Side-chain substitutions in a nanobody against a phosphopantetheine-binding protein

The target was a phosphopantetheine-binding protein from Gammaproteobacteria.

Target sequence: LTSVVDRSESDQPQNPAEEILFEILNRLFTNMPIKLDSDFFDDLGGHSLLAAVLISNLRVHTEYSHLTIQNLYQARRVGAIAALM

Starting nanobody, numbered sequentially rather than by an antibody scheme: EVQLVESGGGVVQPGGSLRLSCAASGSIFGVLLFAWYRQAPGKQRELVALILRDGETLSADSVKGRFTISRVNAKDTVYLQMNSLRPEDTALYYCYMVRWRGGDLEEYWGQGTLVTVSS

Predicted complex (target, then binder):
């Protein structure tokens, strides 16, 4: 139980980049718990189109315009994606 | 409110080339990407290539190096240049657009243009 609660608390966005990422992901993947260790592809069901939608949305924010689709494929996990932001 | 109209399909021999065009009418404010999909008889619709509003592209492995998606700046027209065509490229090709509007994703599909590669 503590491990589940720890994951819930540790999975809350803790900086502006994570807040933006979670906001977009929650709109793309409704009815799904989003966690920092979630795999965008295997856990959330992402694919090439959704990866492109995510990156295009993130690039609306100029501070994240460096992030590419390839970065997403290599990082895979939500926390790893956020670390590249 | 957005209409996508494809053109450029036809019959071509293996090794040939075709260029598909997709014209978007109406407002494309909030566009995130354009894409080309294709569907061969009895198969699932599959992504061929996409282009983000800022120009980054992605192509399916099956067409990489042979097909190029492009968009002219400030135009509502997207192209798919198809080179070195093979019989397995035979399909109905669809133009596709996604935009973000009021916190929602809106998807738009064209009616499709048929490409037949036949020896």
């Amino acid at each position: 139980l503590t491990s589940v609660v720890d994951r819930s608390e540790s999975d809350q966005p803790q900086n502006p980049a994570e807040e933006i990422l979670f906001e977009i992901l929650n709109r793309l993947f409704t009815n799904m718990p989003i966690k920092l260790d979630s795999d965008f592809f295997d856990d959330l069901g992402g694919h090439s189109l959704l990866a492109a939608v995510l990156i295009s949305n993130l690039r609306v924010h100029t501070e994240y315009s460096h992030l590419t689709i390839q970065n997403l494929y290599q990082a895979r996990r939500v926390g790893a994606i956020a670390a590249l932001m | 409110e957005v209409q996508l109209v494809e053109s450029g399909g036809g019959v071509v021999q293996p090794g040939g080339s075709l260029r598909l065009s997709c014209a978007a009418s109406g407002s494309i404010f909030g566009v995130l990407l354009f894409a080309w999909y294709r569907q061969a008889p009895g198969k699932q619709r599959e992504l061929v290539a996409l282009i983000l509003r800022d120009g980054e592209t992605l192509s399916a492995d099956s067409v990489k190096g042979r097909f190029t998606i492009s968009r002219v700046n400030a135009k509502d027209t997207v192209y798919l240049q198809m080179n070195s065509l093979r019989p397995e490229d035979t399909a109905l090709y669809y133009c596709y657009m996604v935009r973000w509007r009021g916190g929602d994703l809106e998807e738009y599909w064209g009616q499709g243009t048929l490409v037949t590669v036949s020896s």

All structures and effects on binding were computed, and none was tested by experiment.

1. The substitution L33K, in CDR1 of the nanobody, was predicted to diminish binding greatly. In the starting design, Leu33 lay against Leu49, Ala52 and Val53 on a target helix, whereas the lysine variant could not be placed reliably on the target. A charged amine was probably costly to bury against such nonpolar side chains. The starting design remained the parent sequence.

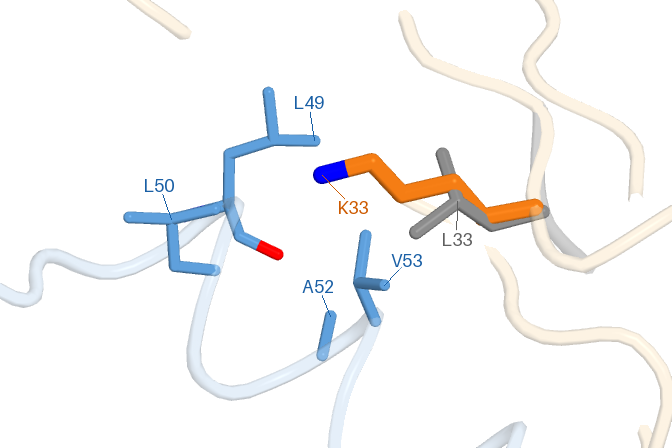
L33K laid onto the parent's pose, with the old side chain in gray, the new one in orange, and target Leu49, Leu50, Ala52 and Val53 in blue. These views use one predicted model apiece and draw its polar contacts as dashes; the text follows the consensus of the predictions, so the two can differ.

2. With W100Y in CDR3, the nanobody was predicted to bind worse. Trp100 had rested against target Arg27 and Asn57, and tyrosine left the binding mode uncertain. Although both residues are aromatic, the broader indole ring may have covered these polar side chains more effectively. Tryptophan was retained.

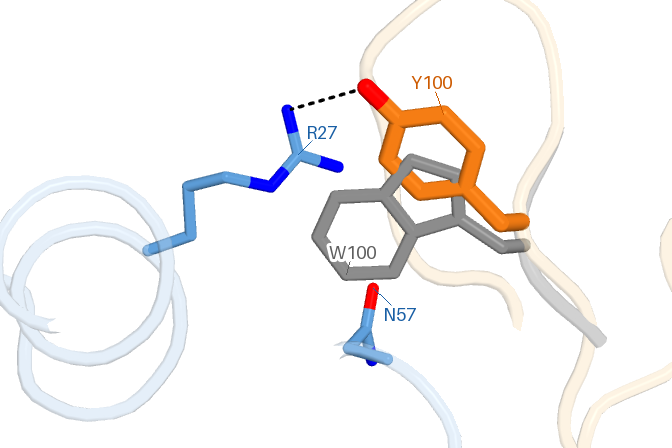
W100Y beside target Arg27 and Asn57.

3. The modelled interface improved with Y96L, at the base of CDR3. Tyrosine and leucine both touched target Leu49, so the gain involved no new partner. A smaller, aliphatic side chain may simply have fitted that leucine better than a rigid ring bearing a hydroxyl group. This design became the parent sequence.

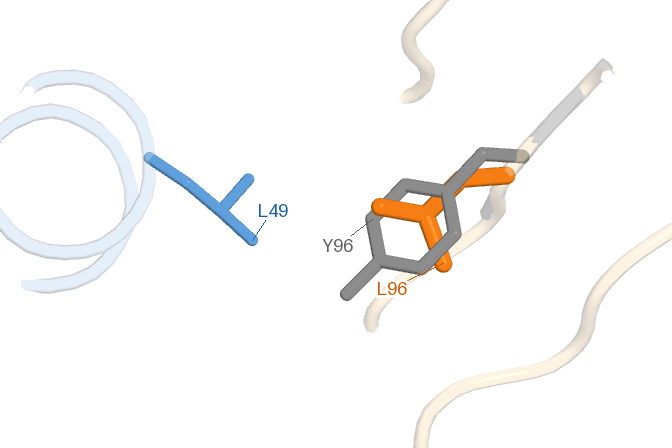
Y96L next to Leu49 of the target.

4. The design carrying L32K in CDR1 was expected to be a weaker binder than the new parent. Leu32 had formed a backbone hydrogen bond to target Ser56 and packed against Ser56 and Asn57. Lysine preserved the interactions with Ser56 but lost Asn57, while the nanobody's Trp100 gained contact with target Leu28. Leucine's branched tip probably suited this stretch of helix better than a flexible, charged chain, and it was kept.

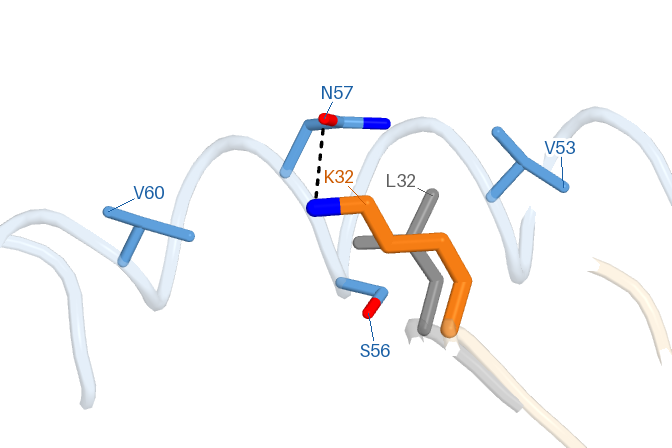
L32K with target Val53, Ser56, Asn57 and Val60.

5. L33M was predicted to be severely damaging. The packing of Leu33 against target Leu49, Ala52 and Val53 gave way to a complex with no dependable geometry. Since methionine is also nonpolar, hydrophobicity alone appeared insufficient here, and its longer, unbranched chain may have been difficult to accommodate.

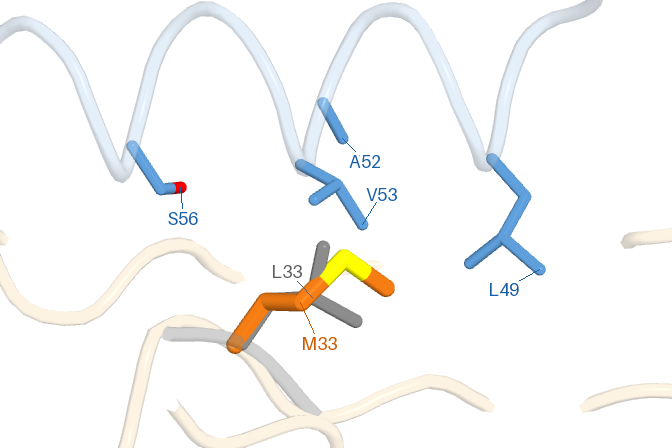
L33M among target Leu49, Ala52, Val53 and Ser56.

6. Aspartate at the same position, L33D, was predicted to diminish binding sharply. No convincing arrangement replaced the one in which leucine met target Leu49, Ala52 and Val53. Aspartate roughly resembles leucine in shape, but its carboxylate would probably have had to shed water without finding a compensating partner on this patch.

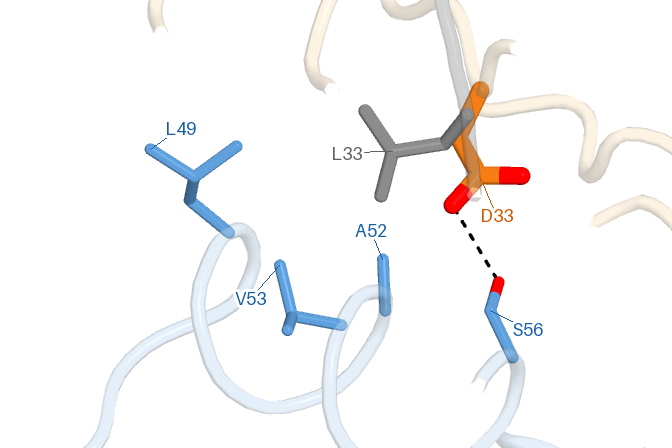
L33D and the target residues Leu49, Ala52, Val53 and Ser56.

7. On introduction of L96F, the modelled interface deteriorated. Phenylalanine touched target Leu49 as leucine had, and the nanobody's Val98 even gained contact with target Val53, so the contacts did not explain the result. Both aromatic residues had now fared worse than leucine, suggesting that the difficulty lay in the ring rather than just in tyrosine's hydroxyl group. Leu96 stayed.

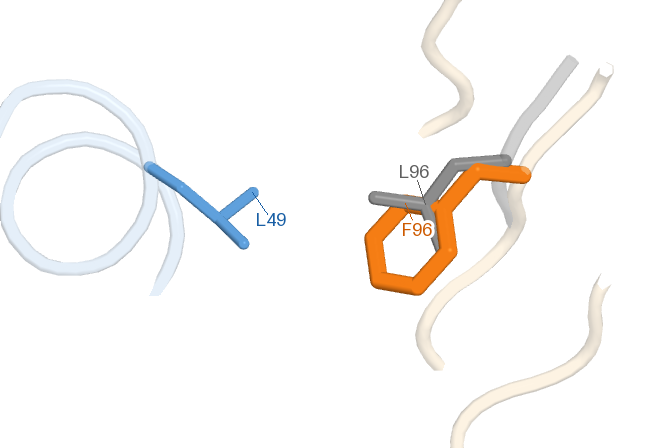
L96F alongside target Leu49.

8. In CDR2, D54T gave a design that was predicted to bind far worse. Asp54 had both packed against target Arg59 and formed a salt bridge with it, whereas the threonine variant had no well-defined position on the target. A neutral side chain cannot replace an ion pair, which suggested that this charge helped to anchor the loop.

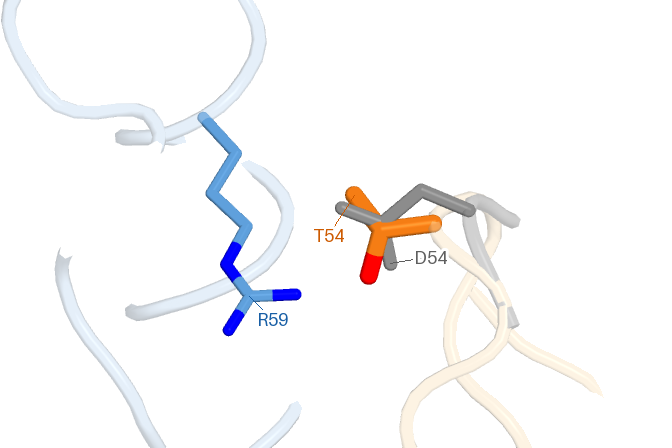
D54T superimposed on the parent's pose, with target Arg59.

9. Shortening a CDR2 side chain by L50V was predicted to be damaging. The nanobody's Leu50 sat against target Ala52, which valine scarcely reached. Alanine presents only a methyl group, so its partner at this position probably needed leucine's extra length to close the gap. The parent sequence was unchanged.

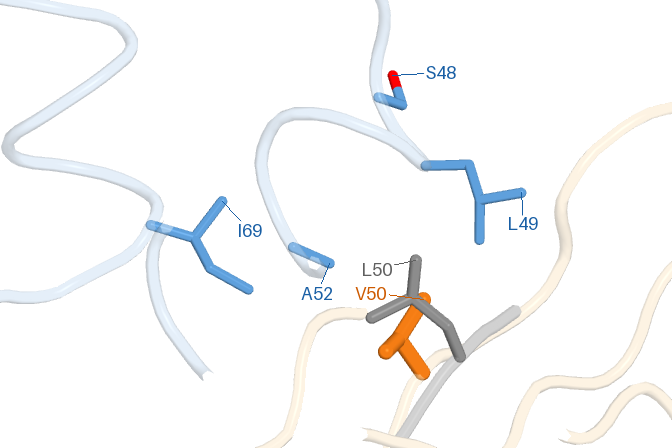
L50V with target Ser48, Leu49, Ala52 and Ile69.

10. The L33F design was expected to be a much weaker binder. Leucine had fitted against target Leu49, Ala52 and Val53, but with phenylalanine the complex could not be modelled with confidence. Together with the methionine result, this pointed to a limit on size or shape that even nonpolar residues had to respect.

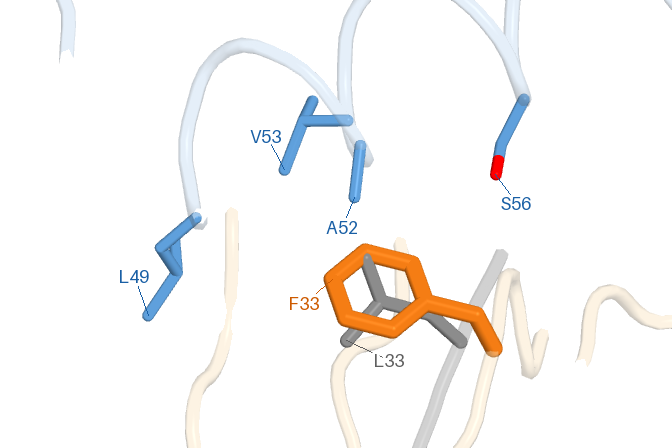
L33F shown with target Leu49, Ala52, Val53 and Ser56.

11. The modelled interface deteriorated markedly with L52H in CDR2. The nanobody's Leu52 had spanned target Ala52 and Ile69, and histidine left the orientation of the partners unresolved. Its flat, polar ring was presumably a poor match for these aliphatic side chains, and leucine was retained.

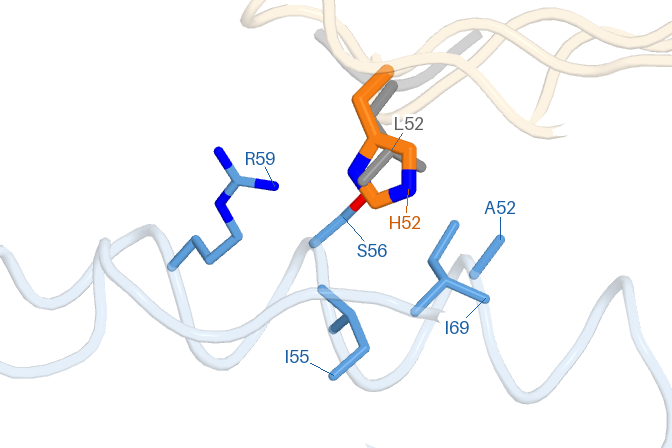
L52H near target Ala52, Ile55, Ser56, Arg59 and Ile69.

12. L105F, in CDR3, was predicted to boost binding. In the parent, Leu105 touched only target Val53, whereas phenylalanine also reached Ile24, Arg27 and Leu28. Elsewhere, the nanobody's Leu52 gained contact with target Ser56, and its Val98 with target Val53. The larger ring appeared to bridge neighbouring helical segments and cover nonpolar surface that leucine had left open. The parent sequence now carried Y96L/L105F.

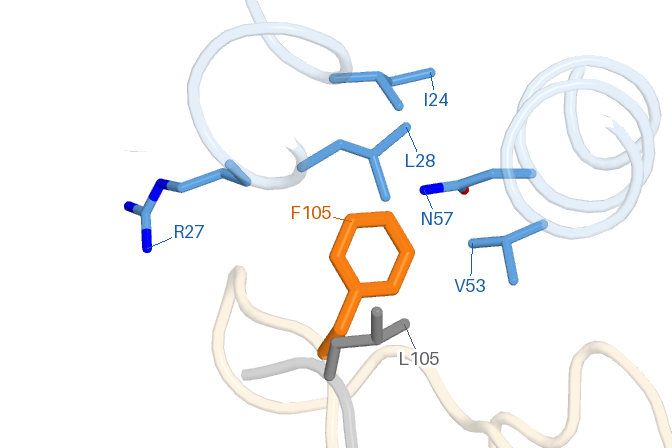
L105F with target Ile24, Arg27, Leu28, Val53 and Asn57.

13. Exchanging leucine for its isomer, L32I, was predicted to be highly damaging. Isoleucine touched target Val53 and Ser56, but lacked leucine's backbone hydrogen bond to Ser56 and its packing against Asn57. The nanobody's Leu33 and Val98 also lost target Val53, and its Leu52 lost Ser56. Its Trp100 gained contact with target Leu28 and Val53 and a hydrogen bond to Asn57, yet this did not compensate. Branching closer to the backbone may have shifted how the loops sat on the helix.

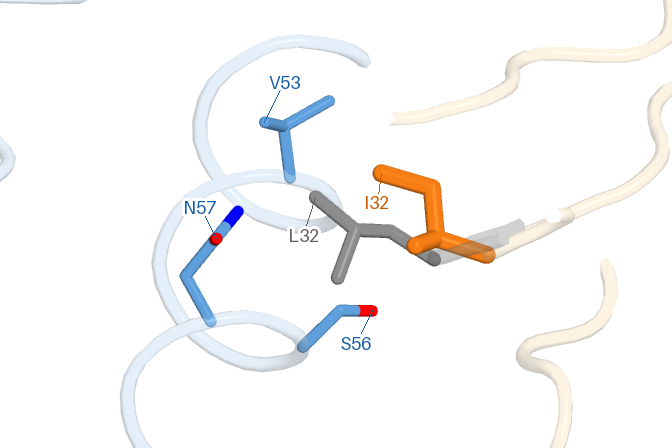
L32I beside target Val53, Ser56 and Asn57.

14. With L52F, the nanobody was predicted to bind much worse. The parent's Leu52 nestled among target Ala52, Ser56 and Ile69, while the variant yielded no trustworthy placement. Phenylalanine lacks histidine's polarity but also fared badly, so the bulk or flatness of a ring was a plausible common cause.

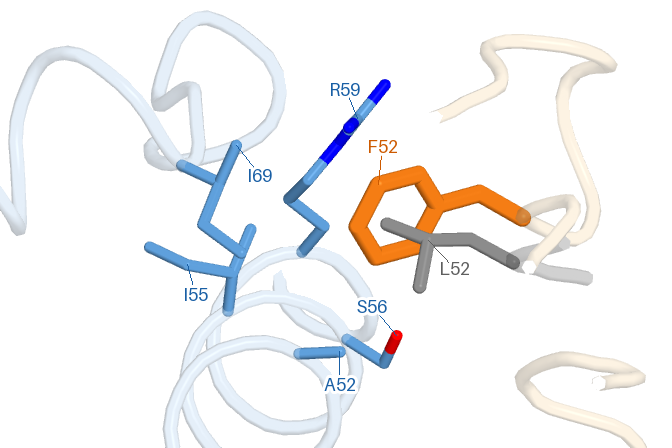
L52F among target Ala52, Ile55, Ser56, Arg59 and Ile69.

15. Proline at this site, L52P, was predicted to diminish binding substantially. Where leucine had met target Ala52, Ser56 and Ile69, no contacts could now be assigned reliably. Proline has little reach, restricts the backbone and lacks an amide hydrogen, so it may have disturbed the shape of CDR2 as well as its packing.

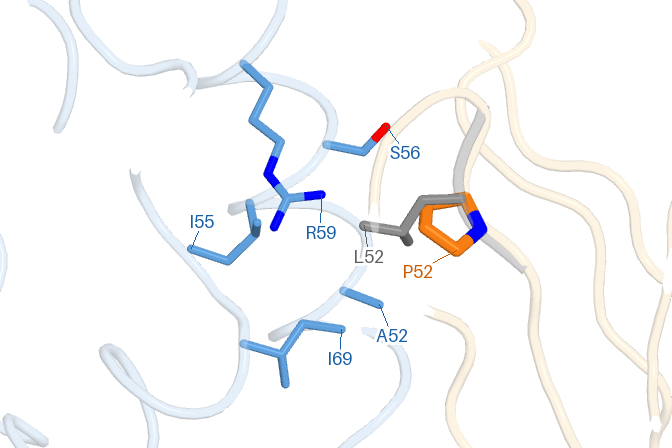
L52P laid onto the parent's pose, with target Ala52, Ile55, Ser56, Arg59 and Ile69.

16. The CDR3 substitution D104Q was predicted to be tolerated, leaving binding essentially unchanged. Asp104 had formed a salt bridge with target Arg27, which glutamine only grazed. This ion pair seemed to contribute little, perhaps because its attraction was offset by the cost of drawing both charges away from water. With no advantage to the change, Asp104 was kept.

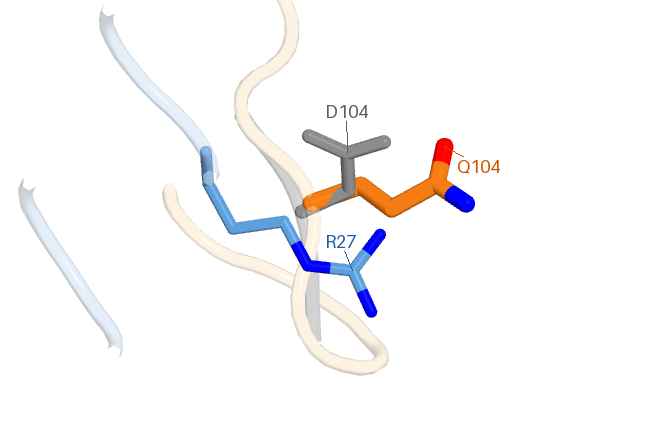
D104Q next to target Arg27.

17. L32Q produced a design expected to be a far weaker binder. Glutamine kept the backbone hydrogen bond and packing at target Ser56, and added hydrogen bonds to Ser56 and Asn57. However, leucine's packing against Asn57 disappeared, as did that of nanobody Leu52 against target Ser56 and of Phe105 against target Arg27. The new hydrogen bonds may merely have replaced bonds to water, offering little in return for the lost fit.

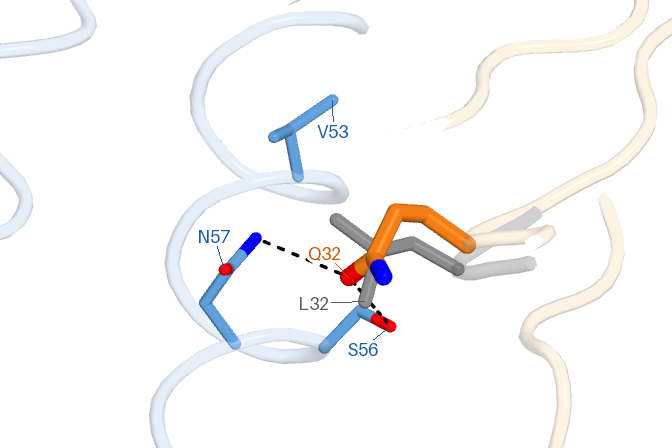
L32Q with Val53, Ser56 and Asn57 of the target.

18. After R53L in CDR2, the modelled interface deteriorated greatly. Arg53 had only brushed target Ser56, and leucine made no consistent contact, so direct interactions did not account for so large an effect. Elsewhere, nanobody Leu32, Leu52 and Val98 lost their respective contacts with target Asn57, Ser56 and Val53, although its Leu58 gained target Ser48. Arginine may have supported the arrangement of the loops indirectly, and it was retained.

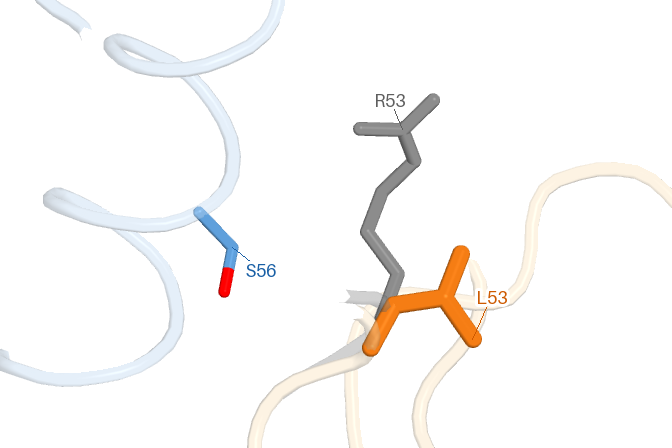
R53L shown with target Ser56.

19. L33V was predicted to be advantageous. Valine maintained leucine's contacts with target Ala52 and Val53 but gave up Leu49, while the nanobody's Arg53 came to rest against target Val60. Since longer, bulkier and charged residues had all fared badly here in earlier parents, a compact nonpolar side chain may have let the nanobody settle more comfortably onto the helix. The substitution was carried forward.

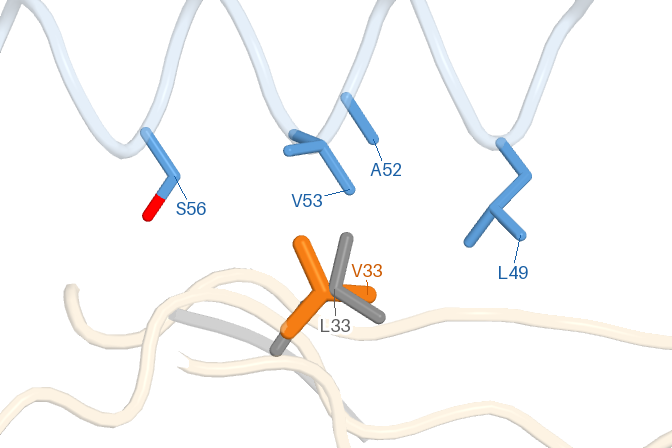
L33V beside target Leu49, Ala52, Val53 and Ser56.

The best design overall combined L33V/Y96L/L105F. It was predicted to bind far better than the starting nanobody, and its interface was modelled with confidence.

Final sequence: EVQLVESGGGVVQPGGSLRLSCAASGSIFGVLVFAWYRQAPGKQRELVALILRDGETLSADSVKGRFTISRVNAKDTVYLQMNSLRPEDTALYYCLMVRWRGGDFEEYWGQGTLVTVSS

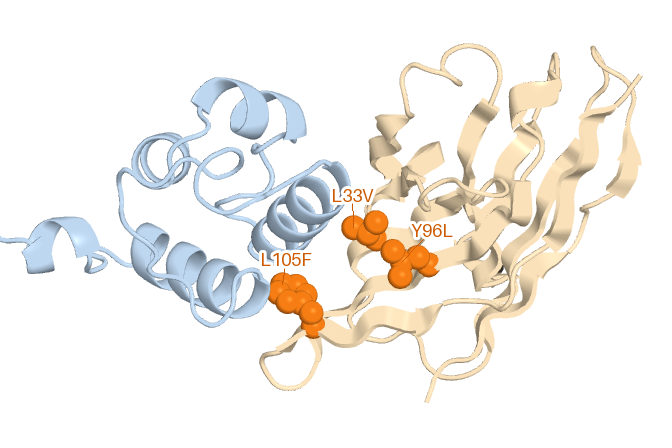
The whole final complex, with the target in pale blue, the nanobody in pale orange and the side chains that differ from the start as orange spheres.

Against this target, the predictions favoured closely fitted aliphatic side chains along the helical face bearing Leu49, Ala52, Val53 and Ser56. On the nanobody, that meant a compact valine at position 33 and leucines at 32, 50, 52 and 96, with position 32 also supplying a backbone hydrogen bond to target Ser56. Large aromatic residues were preferred toward target Arg27, where the nanobody's Trp100 also reached Asn57 and its Phe105 covered Ile24, Leu28 and Val53.

Among the nanobody's charged residues, the models favoured keeping Asp54 opposite target Arg59 and preserving Arg53, whereas the salt bridge from Asp104 appeared dispensable. Its Glu56 also paired with target Arg59, and its Leu58 and Val98 touched target Ile69 and Val53 respectively, but these positions were never varied. The changes to avoid, according to the predictions, were charge or added length and bulk at 33, rings at 52 or 96, polar or β-branched replacements at 32, loss of the negative charge at 54, and smaller side chains at 50 or 100.